# Side-chain recognition between a minibinder and a pentapeptide repeat-containing protein

The target, a pentapeptide repeat-containing protein or one domain of it: MEDLIHIQKTFEKIVFIDKRVNNREFEDCIFKNCDFSNSDFSNNTFMDCEFIDCNLSMTQLLGTSLKTVNFTNCKLMGIQFHSCTDFLFGVNFQDCVLDYSSFSNKKMPKTKFNNCSMKEVSFIGTILTQSVFDNCNLEGAIFNDTQLKEVNFLTAYNYKIDPEYNPMKKARFSSQGIPGLLDKYDIKIQ

The starting binder, 66 residues long: MSEKRIAKVKRFVKWGIEEIEELRIKIAELEAKGIDTPKDKAKYAEKQRKLAELEARLAELEAKLQ

Structure prediction before any mutation:
């Protein structure tokens, strides 16, 4: 990772804890079984990249561009995605741990979260139109001024979302999830 | 390989144009309602600069293919 530009490279079993990688471009790269925890990945560009079986918990992404980046079976605890650049921001997650991460103020329509732990994730001011939370644990996740038009929550669980402050036209919920939309009223549902 | 990479950058250029056009429409709609949009206009200018960077990258790649 010492070159400035990486194209169609596979980085496997790299242990890069508490290190700094800045001002790099990664195009069509695969990161596999890597540990980047507590690293500084600020001011990089990732385009069409995949992270598979990686630990990126507490990694800093300030000023980093994520353009069509997929994460599979990754630990992404405490990631401040809100600090990423906005232009062409695009991510998807499968089998990830995203606990305590933030997507505040990101525009991320049609984003897929599949089998993710998302405890205390922030979606303050996020645009999630037509996104999917498939089998995701949203315990303590914060939805405030969040655009939820046509979002699929059918298999998501543990969410608490105030419909008055989060537009949700045509959003889909299971009947078992409906109490999560009434939490602010402090009522007893039995 | 170079043709595949050029196609990928062309895709990002296309998506960038669409993202910028969407923001332009938002600004026009808000201004028609008398709402000032200084933050959105700043974002528009920034996105235009980022698109120009992608377009320059594409031109550079196409030149190397010759």
């Amino acid at each position: 990772m010492e070159d400035l530009i990486h194209i169609q490279k596979t980085f496997e079993k790299i242990v890069f804890i508490d290190k700094r990688v800045n001002n790099r471009e990664f195009e069509d790269c695969i990161f596999k079984n890597c540990d980047f925890s507590n690293s500084d990945f600020s001011n990089n560009t990732f385009m069409d990249c995949e992270f598979i079986d990686c630990n990126l918990s507490m990694t800093q992404l300030l000023g980093t561009s994520l353009k069509t980046v997929n994460f599979t079976n990754c630990k992404l605890m405490g990631i401040q995605f809100h600090s990423c650049t906005d232009f062409l921001f695009g991510v998807n997650f499968q089998d990830c741990v995203l606990d305590y991460s933030s997507f505040s103020n990101k525009k991320m329509p049609k984003t897929k979260f599949n089998n993710c732990s998302m405890k205390e994730v922030s979606f303050i001011g996020t645009i999630l139109t037509q996104s999917v939370f498939d089998n995701c644990n949203l315990e303590g996740a914060i939805f405030n001024d969040t655009q939820l038009k046509e979002v699929n929550f059918l298999t998501a669980y543990n969410y608490k979302i105030d419909p008055e402050y989060n537009p949700m036209k045509k959003a889909r919920f299971s009947s078992q999830g409906i109490p999560g939309l009434l939490d602010k009223y402090d009522i007893k549902i039995q | 390989m170079s043709e595949k990479r050029i196609a990928k950058v062309k895709r990002f250029v296309k998506w960038g144009i669409e993202e910028i056009e969407e923001l332009r429409i938002k600004i026009a709609e808000l201004e028609a309602k008398g709402i000032d949009t200084p933050k959105d206009k700043a974002k528009y200018a920034e996105k235009q600069r980022k698109l120009a960077e992608l377009e320059a990258r594409l031109a550079e790649l196409e030149a190397k293919l010759q």

The target's site combined strand residues I7, E25, E27, M47 and K67 with loop residues Q8, D28, D48, T68, D86, F87, L88 and K107. It thus offered acidic groups, hydrophobic surfaces and lysines to the binder's two helices. All structures and binding outcomes here were computed, and no binder was made or tested.

Every mutation was in the binder, and each step was compared with the baseline, the best design up to that point.

## Step 1: R5K

With R5K, the complex was predicted to form less readily. In helix 1, R5 had rested against target I7 and formed a salt bridge with target E27. Lysine only grazed E27, and the bridge between binder R57 and target E25 also disappeared. Charge alone was apparently insufficient: arginine's longer reach and flat guanidinium group may have let it serve both partners. The baseline kept R5.

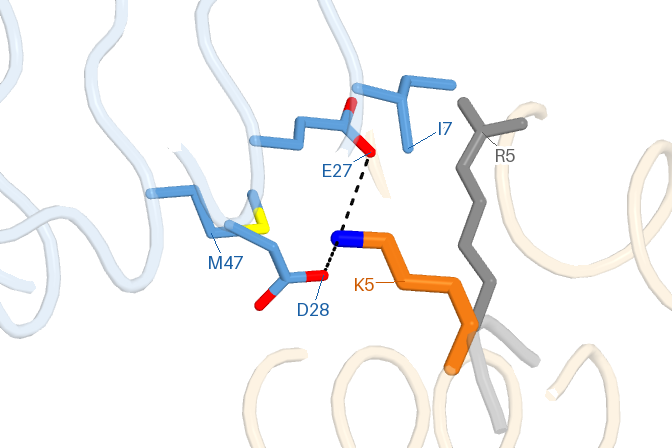
R5K near target I7, E27, D28 and M47, with the old side chain in gray, the new one in orange and target residues in blue. Here and below, any dashes link polar atoms that lie close in one sampled model; some don't hold up in repeat predictions, and the text doesn't count them.

## Step 2: F12K, R57M

With F12K and R57M installed, the binder was predicted to be far inferior. No reliable bound arrangement emerged. F12, in helix 1, had nestled among target M47, D48, K67, T68 and L88, while R57, in helix 2, had paired with target E25 and E27. Losing either the aromatic ring or the charge at 57 could have been responsible. Both mutations were discarded.

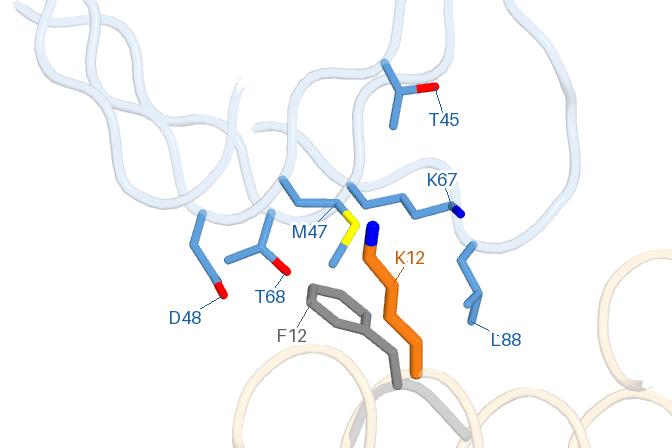
F12K, overlaid on the baseline pose, near target M47, D48, K67, T68 and L88.

## Step 3: R5L, G16L, E19R, L51Y

Edited by R5L, G16L, E19R and L51Y, the binder was expected to bind far less strongly, and the baseline stood. The variant could not be placed with confidence. Leucine could not reproduce R5's bridge to target E27, and arginine reversed the charge of E19, which had touched target F87 and hydrogen-bonded to the backbone of target L88. Binder G16 and L51 had both skimmed F87, so larger residues may have crowded that loop. These effects could not be separated.

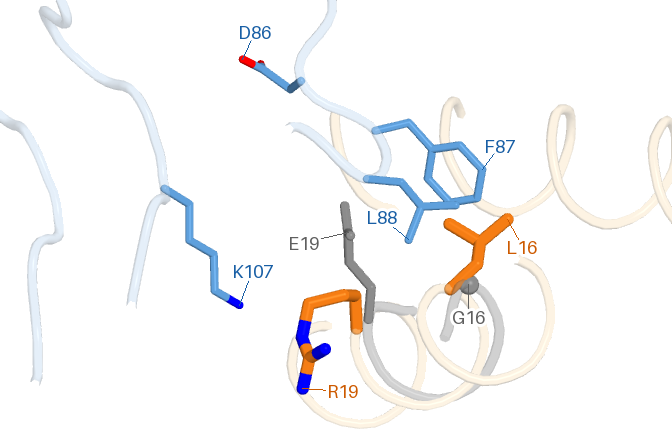
E19R and G16L, overlaid on the baseline pose, beside target D86, F87, L88 and K107.

## Step 4: R5P, K8M, E19R, R57Y

After R5P, K8M, E19R and R57Y, the modelled complex formed far less readily. Its geometry was too uncertain to read. The mutations removed the positive charges that had met target E25, E27 and D28, and again replaced the glutamate bonded to target L88. Proline, lacking a backbone NH, might also have disturbed helix 1. None was retained.

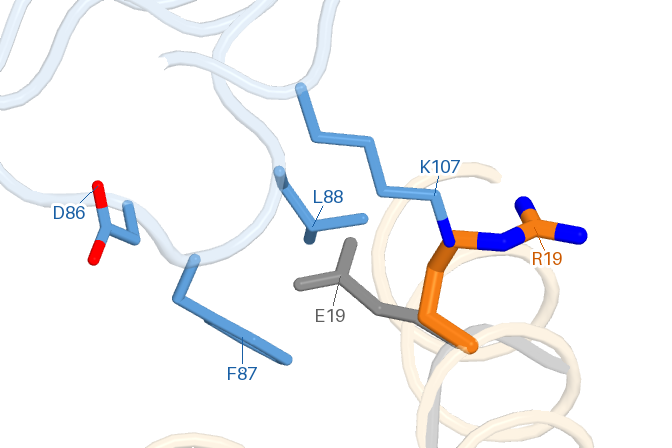
E19R, overlaid on the baseline pose, with target D86, F87, L88 and K107.

## Step 5: R5K, K8Q, F12Y, E22F

The combination of R5K, K8Q, F12Y and E22F gave a far inferior binder in the prediction. Again no dependable pose was found. R5K had already been unfavorable alone. K8Q and E22F removed the charges that paired with target D28 and K107, respectively, while F12Y added a hydroxyl to a closely surrounded ring. Tyrosine's own effect remained unknown, and the baseline was unchanged.

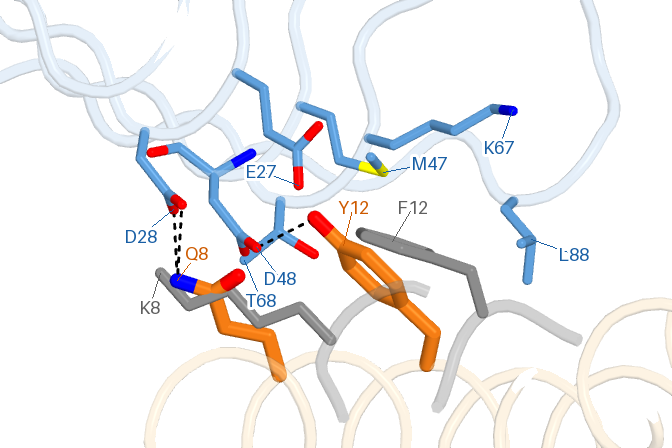
F12Y and K8Q near target E27, D28, M47, D48, K67, T68 and L88.

## Step 6: E3Q, R57K

Carrying E3Q and R57K, the binder was predicted to bind more strongly. Position 3, in helix 1, had no lasting contact with the target before or after, and K57 bridged to target E25 and E27 just as arginine had. The contacts therefore did not explain the gain, although removing a negative charge might have eased the approach to an acidic surface. This variant became the baseline.

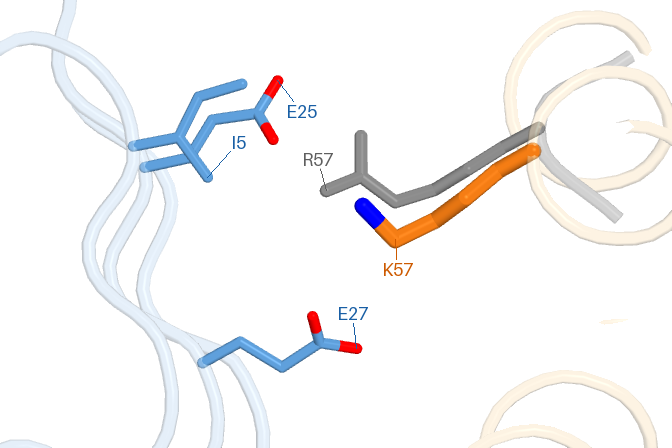
R57K beside target I5, E25 and E27.

## Step 7: L65A

With L65A, the complex was expected to form about as readily as before. Neither leucine nor alanine engaged the target from this position at the end of helix 2, consistent with the neutral result. The baseline kept L65.

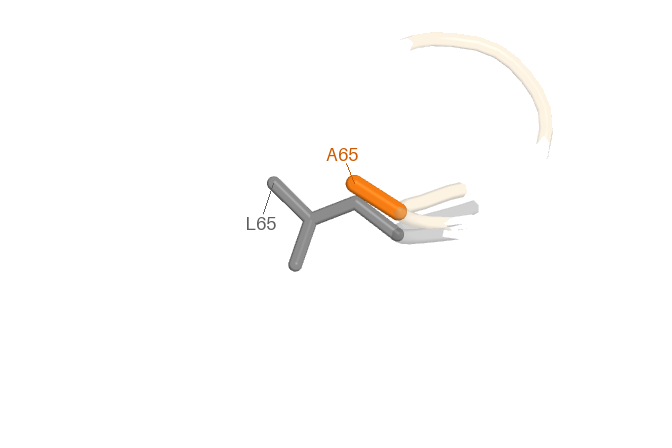
L65A, with no target residue close enough to be drawn.

## Step 8: K47H

Installing K47H produced a binder predicted to be superior. In helix 2, lysine had lain against target F87, whereas histidine contacted both F87 and target D86. Binder K43 also settled against D86, while binder E19 lost its contact with F87. A compact, polar ring plausibly suited a spot where an aromatic residue adjoined an acidic one. H47 was carried forward.

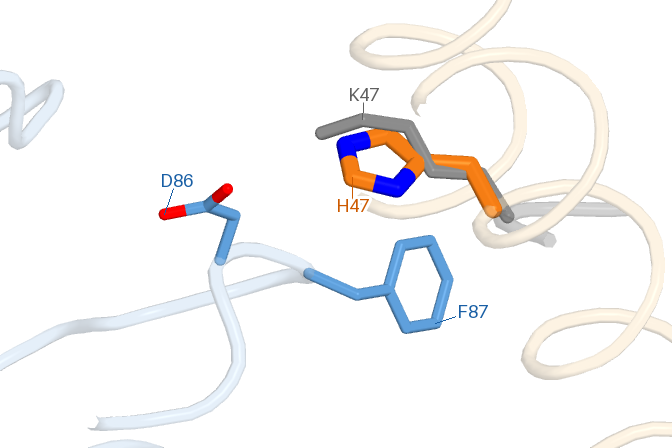
K47H beside target D86 and F87.

## Step 9: K8A, K26E, E46A, K50G

Edited by K8A, K26E, E46A and K50G, the binder bound more strongly in the model. A8 gave up lysine's bridge to target D28 and merely brushed target D48, but binder K4, one helical turn away, took over the pairing with D28. E26 came into slight contact with target K107, a better charge match than lysine. In helix 2, G50 kept only a marginal touch on target F87, where lysine had packed, and position 46 stayed clear of the target.

No single mutation could be credited, but K8 and K50 were evidently dispensable in this combination. All four entered the baseline.

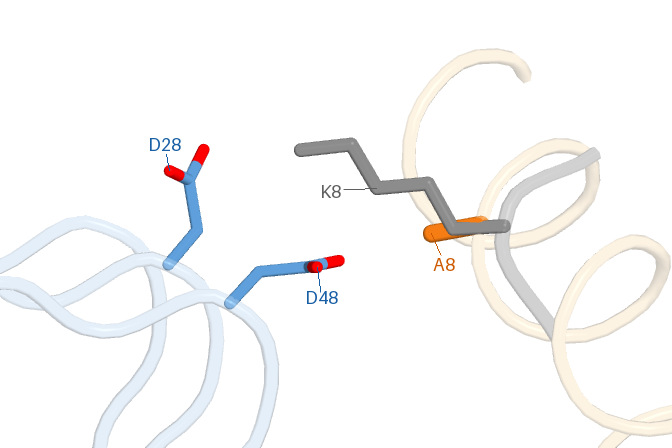
K8A near target D28 and D48.

## Step 10: A8S, K57G

After A8S and K57G, the complex was predicted to form less readily. Serine gained a hydrogen bond to target D48, but glycine abandoned the bridges to target E25 and E27. The lost charge pairing, perhaps together with a more flexible helix 2, probably outweighed the new bond. The baseline kept A8 and K57.

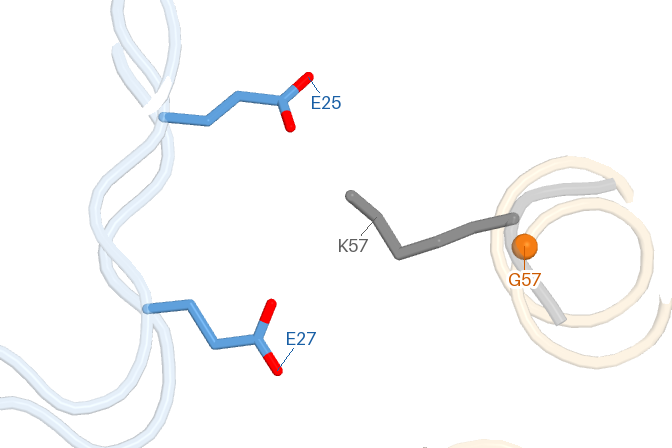
K57G opposite target E25 and E27.

## Step 11: A8V, F12E, E19L, E22L

With A8V, F12E, E19L and E22L installed, the modelled binder proved far inferior and was set aside. It adopted no trustworthy position on the target. F12E put a carboxylate where the ring had met target M47, L88 and the acidic D48, a likely mismatch. The leucines could replace neither E19's hydrogen bond to target L88 nor E22's bridge to target K107, and valine added bulk near D48. Individual contributions were unresolved.

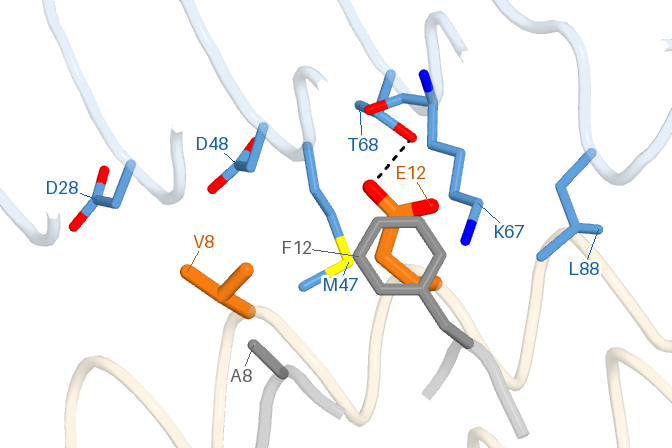
F12E and A8V, overlaid on the baseline pose, near target D28, M47, D48, K67, T68 and L88.

## Step 12: R5K, F12R, G16A, P38S

Bearing R5K, F12R, G16A and P38S, the binder was expected to bind far less strongly. K5 held the bridge to target E27 but lost target I7. R12 still touched target M47 and L88 and bridged to D48, but no longer reached K67 or T68. A16 lay against target F87 and L88, binder W15 gained contact with L88, and position 38, in helix 2, remained off the interface.

Meanwhile, binder K4 and R11 lost their bridges to target D28 and D48, and binder E19 lost its backbone hydrogen bond. The new contacts seemed to come at the expense of established ones along helix 1. The baseline stood.

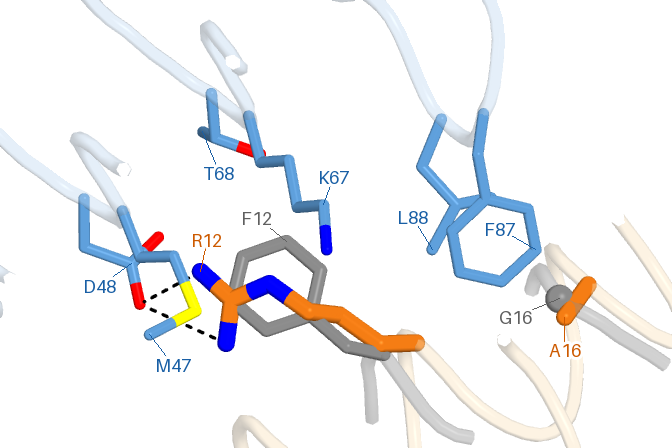
F12R and G16A among target M47, D48, K67, T68, F87 and L88.

## Step 13: R11K, I20R, E26R, G50A

With R11K, I20R, E26R and G50A, the computed complex formed less readily. K11 preserved the bridge to target D48, and A50 made fuller contact with target F87. However, I20 in helix 1 had also leaned on F87, and arginine did not. R26 lost the faint contact with target K107, which now shared its charge. The missing hydrophobic contact at 20 was one plausible cause, and the set was not kept.

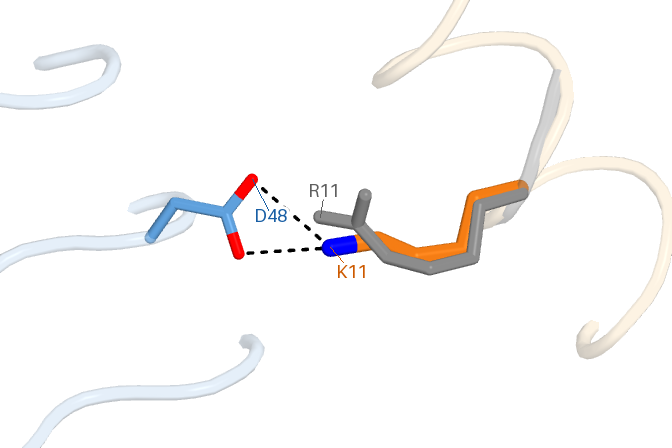
R11K beside target D48.

## Step 14: R11H, I20L

R11H with I20L yielded a binder predicted to be inferior. Histidine, shorter than arginine and mostly neutral, let go of target D48. Leucine failed to maintain isoleucine's contact with target F87, suggesting that shape mattered as well as hydrophobicity. Binder E19 traded its hydrogen bond to target L88 for a bridge to target K107, and binder W15 met L88, apparently without making up the loss. The baseline kept R11 and I20.

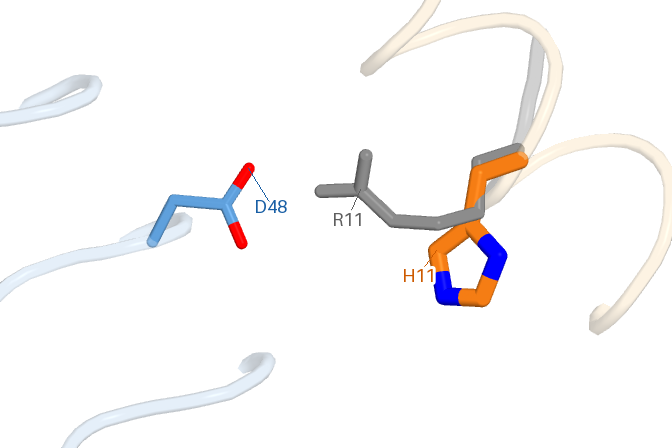
R11H beside target D48.

## Step 15: F12V, L54F

Edited by F12V and L54F, the binder was predicted to bind far less strongly. Valine touched only target M47, giving up D48, K67, T68 and L88. From helix 2, F54 kept leucine's contact with target F87 and extended to M47 and K67, while binder W15 reached L88. Neighboring rings thus covered part of the vacated surface but seemingly could not substitute for one at position 12. Neither mutation was adopted.

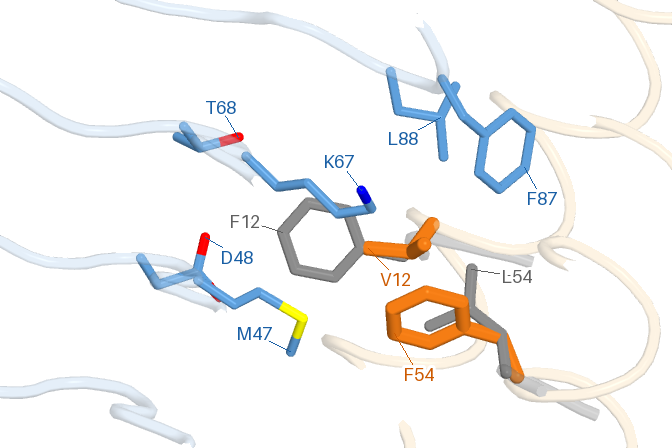
F12V and L54F among target M47, D48, K67, T68, F87 and L88.

## What the target wanted from a binder

The best design was the one from step 9, carrying E3Q, K8A, K26E, E46A, K47H, K50G and R57K. Its interface was modelled with confidence, and it was predicted to bind far better than the starting binder.

Its sequence: MSQKRIAAVKRFVKWGIEEIEELRIEIAELEAKGIDTPKDKAKYAAHQRGLAELEAKLAELEAKLQ

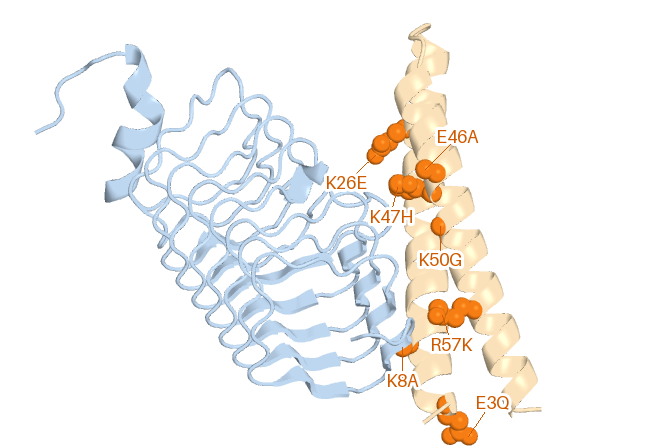
The final complex, with the target in pale blue, the binder in pale orange and side chains that differ from the start as orange spheres.

The predictions favored phenylalanine at binder position 12, seated among target M47, D48, K67, T68 and L88. Every variant that replaced it fared far worse, although each carried other mutations too. Around target F87 they favored binder I20, L54 and H47, with H47 and K43 also meeting target D86.

The target's acidic residues were best matched by long, positive side chains: binder K4 for D28, R5 for E27, R11 for D48, and K57 for E25 and E27. Lysine served at 57, but position 5 preferred arginine, which also reached target I7. Glutamates suited binder positions 19 and 22, facing the target's L88 backbone and K107. Small residues were accommodated at 8 and 50.

The predictions argued against shrinking or charging position 12, removing the positive charge at 5, 11 or 57, and replacing I20 or E19, though most of that evidence came from combined mutations. New contacts generally did not pay when established ones were lost with nothing to take their place.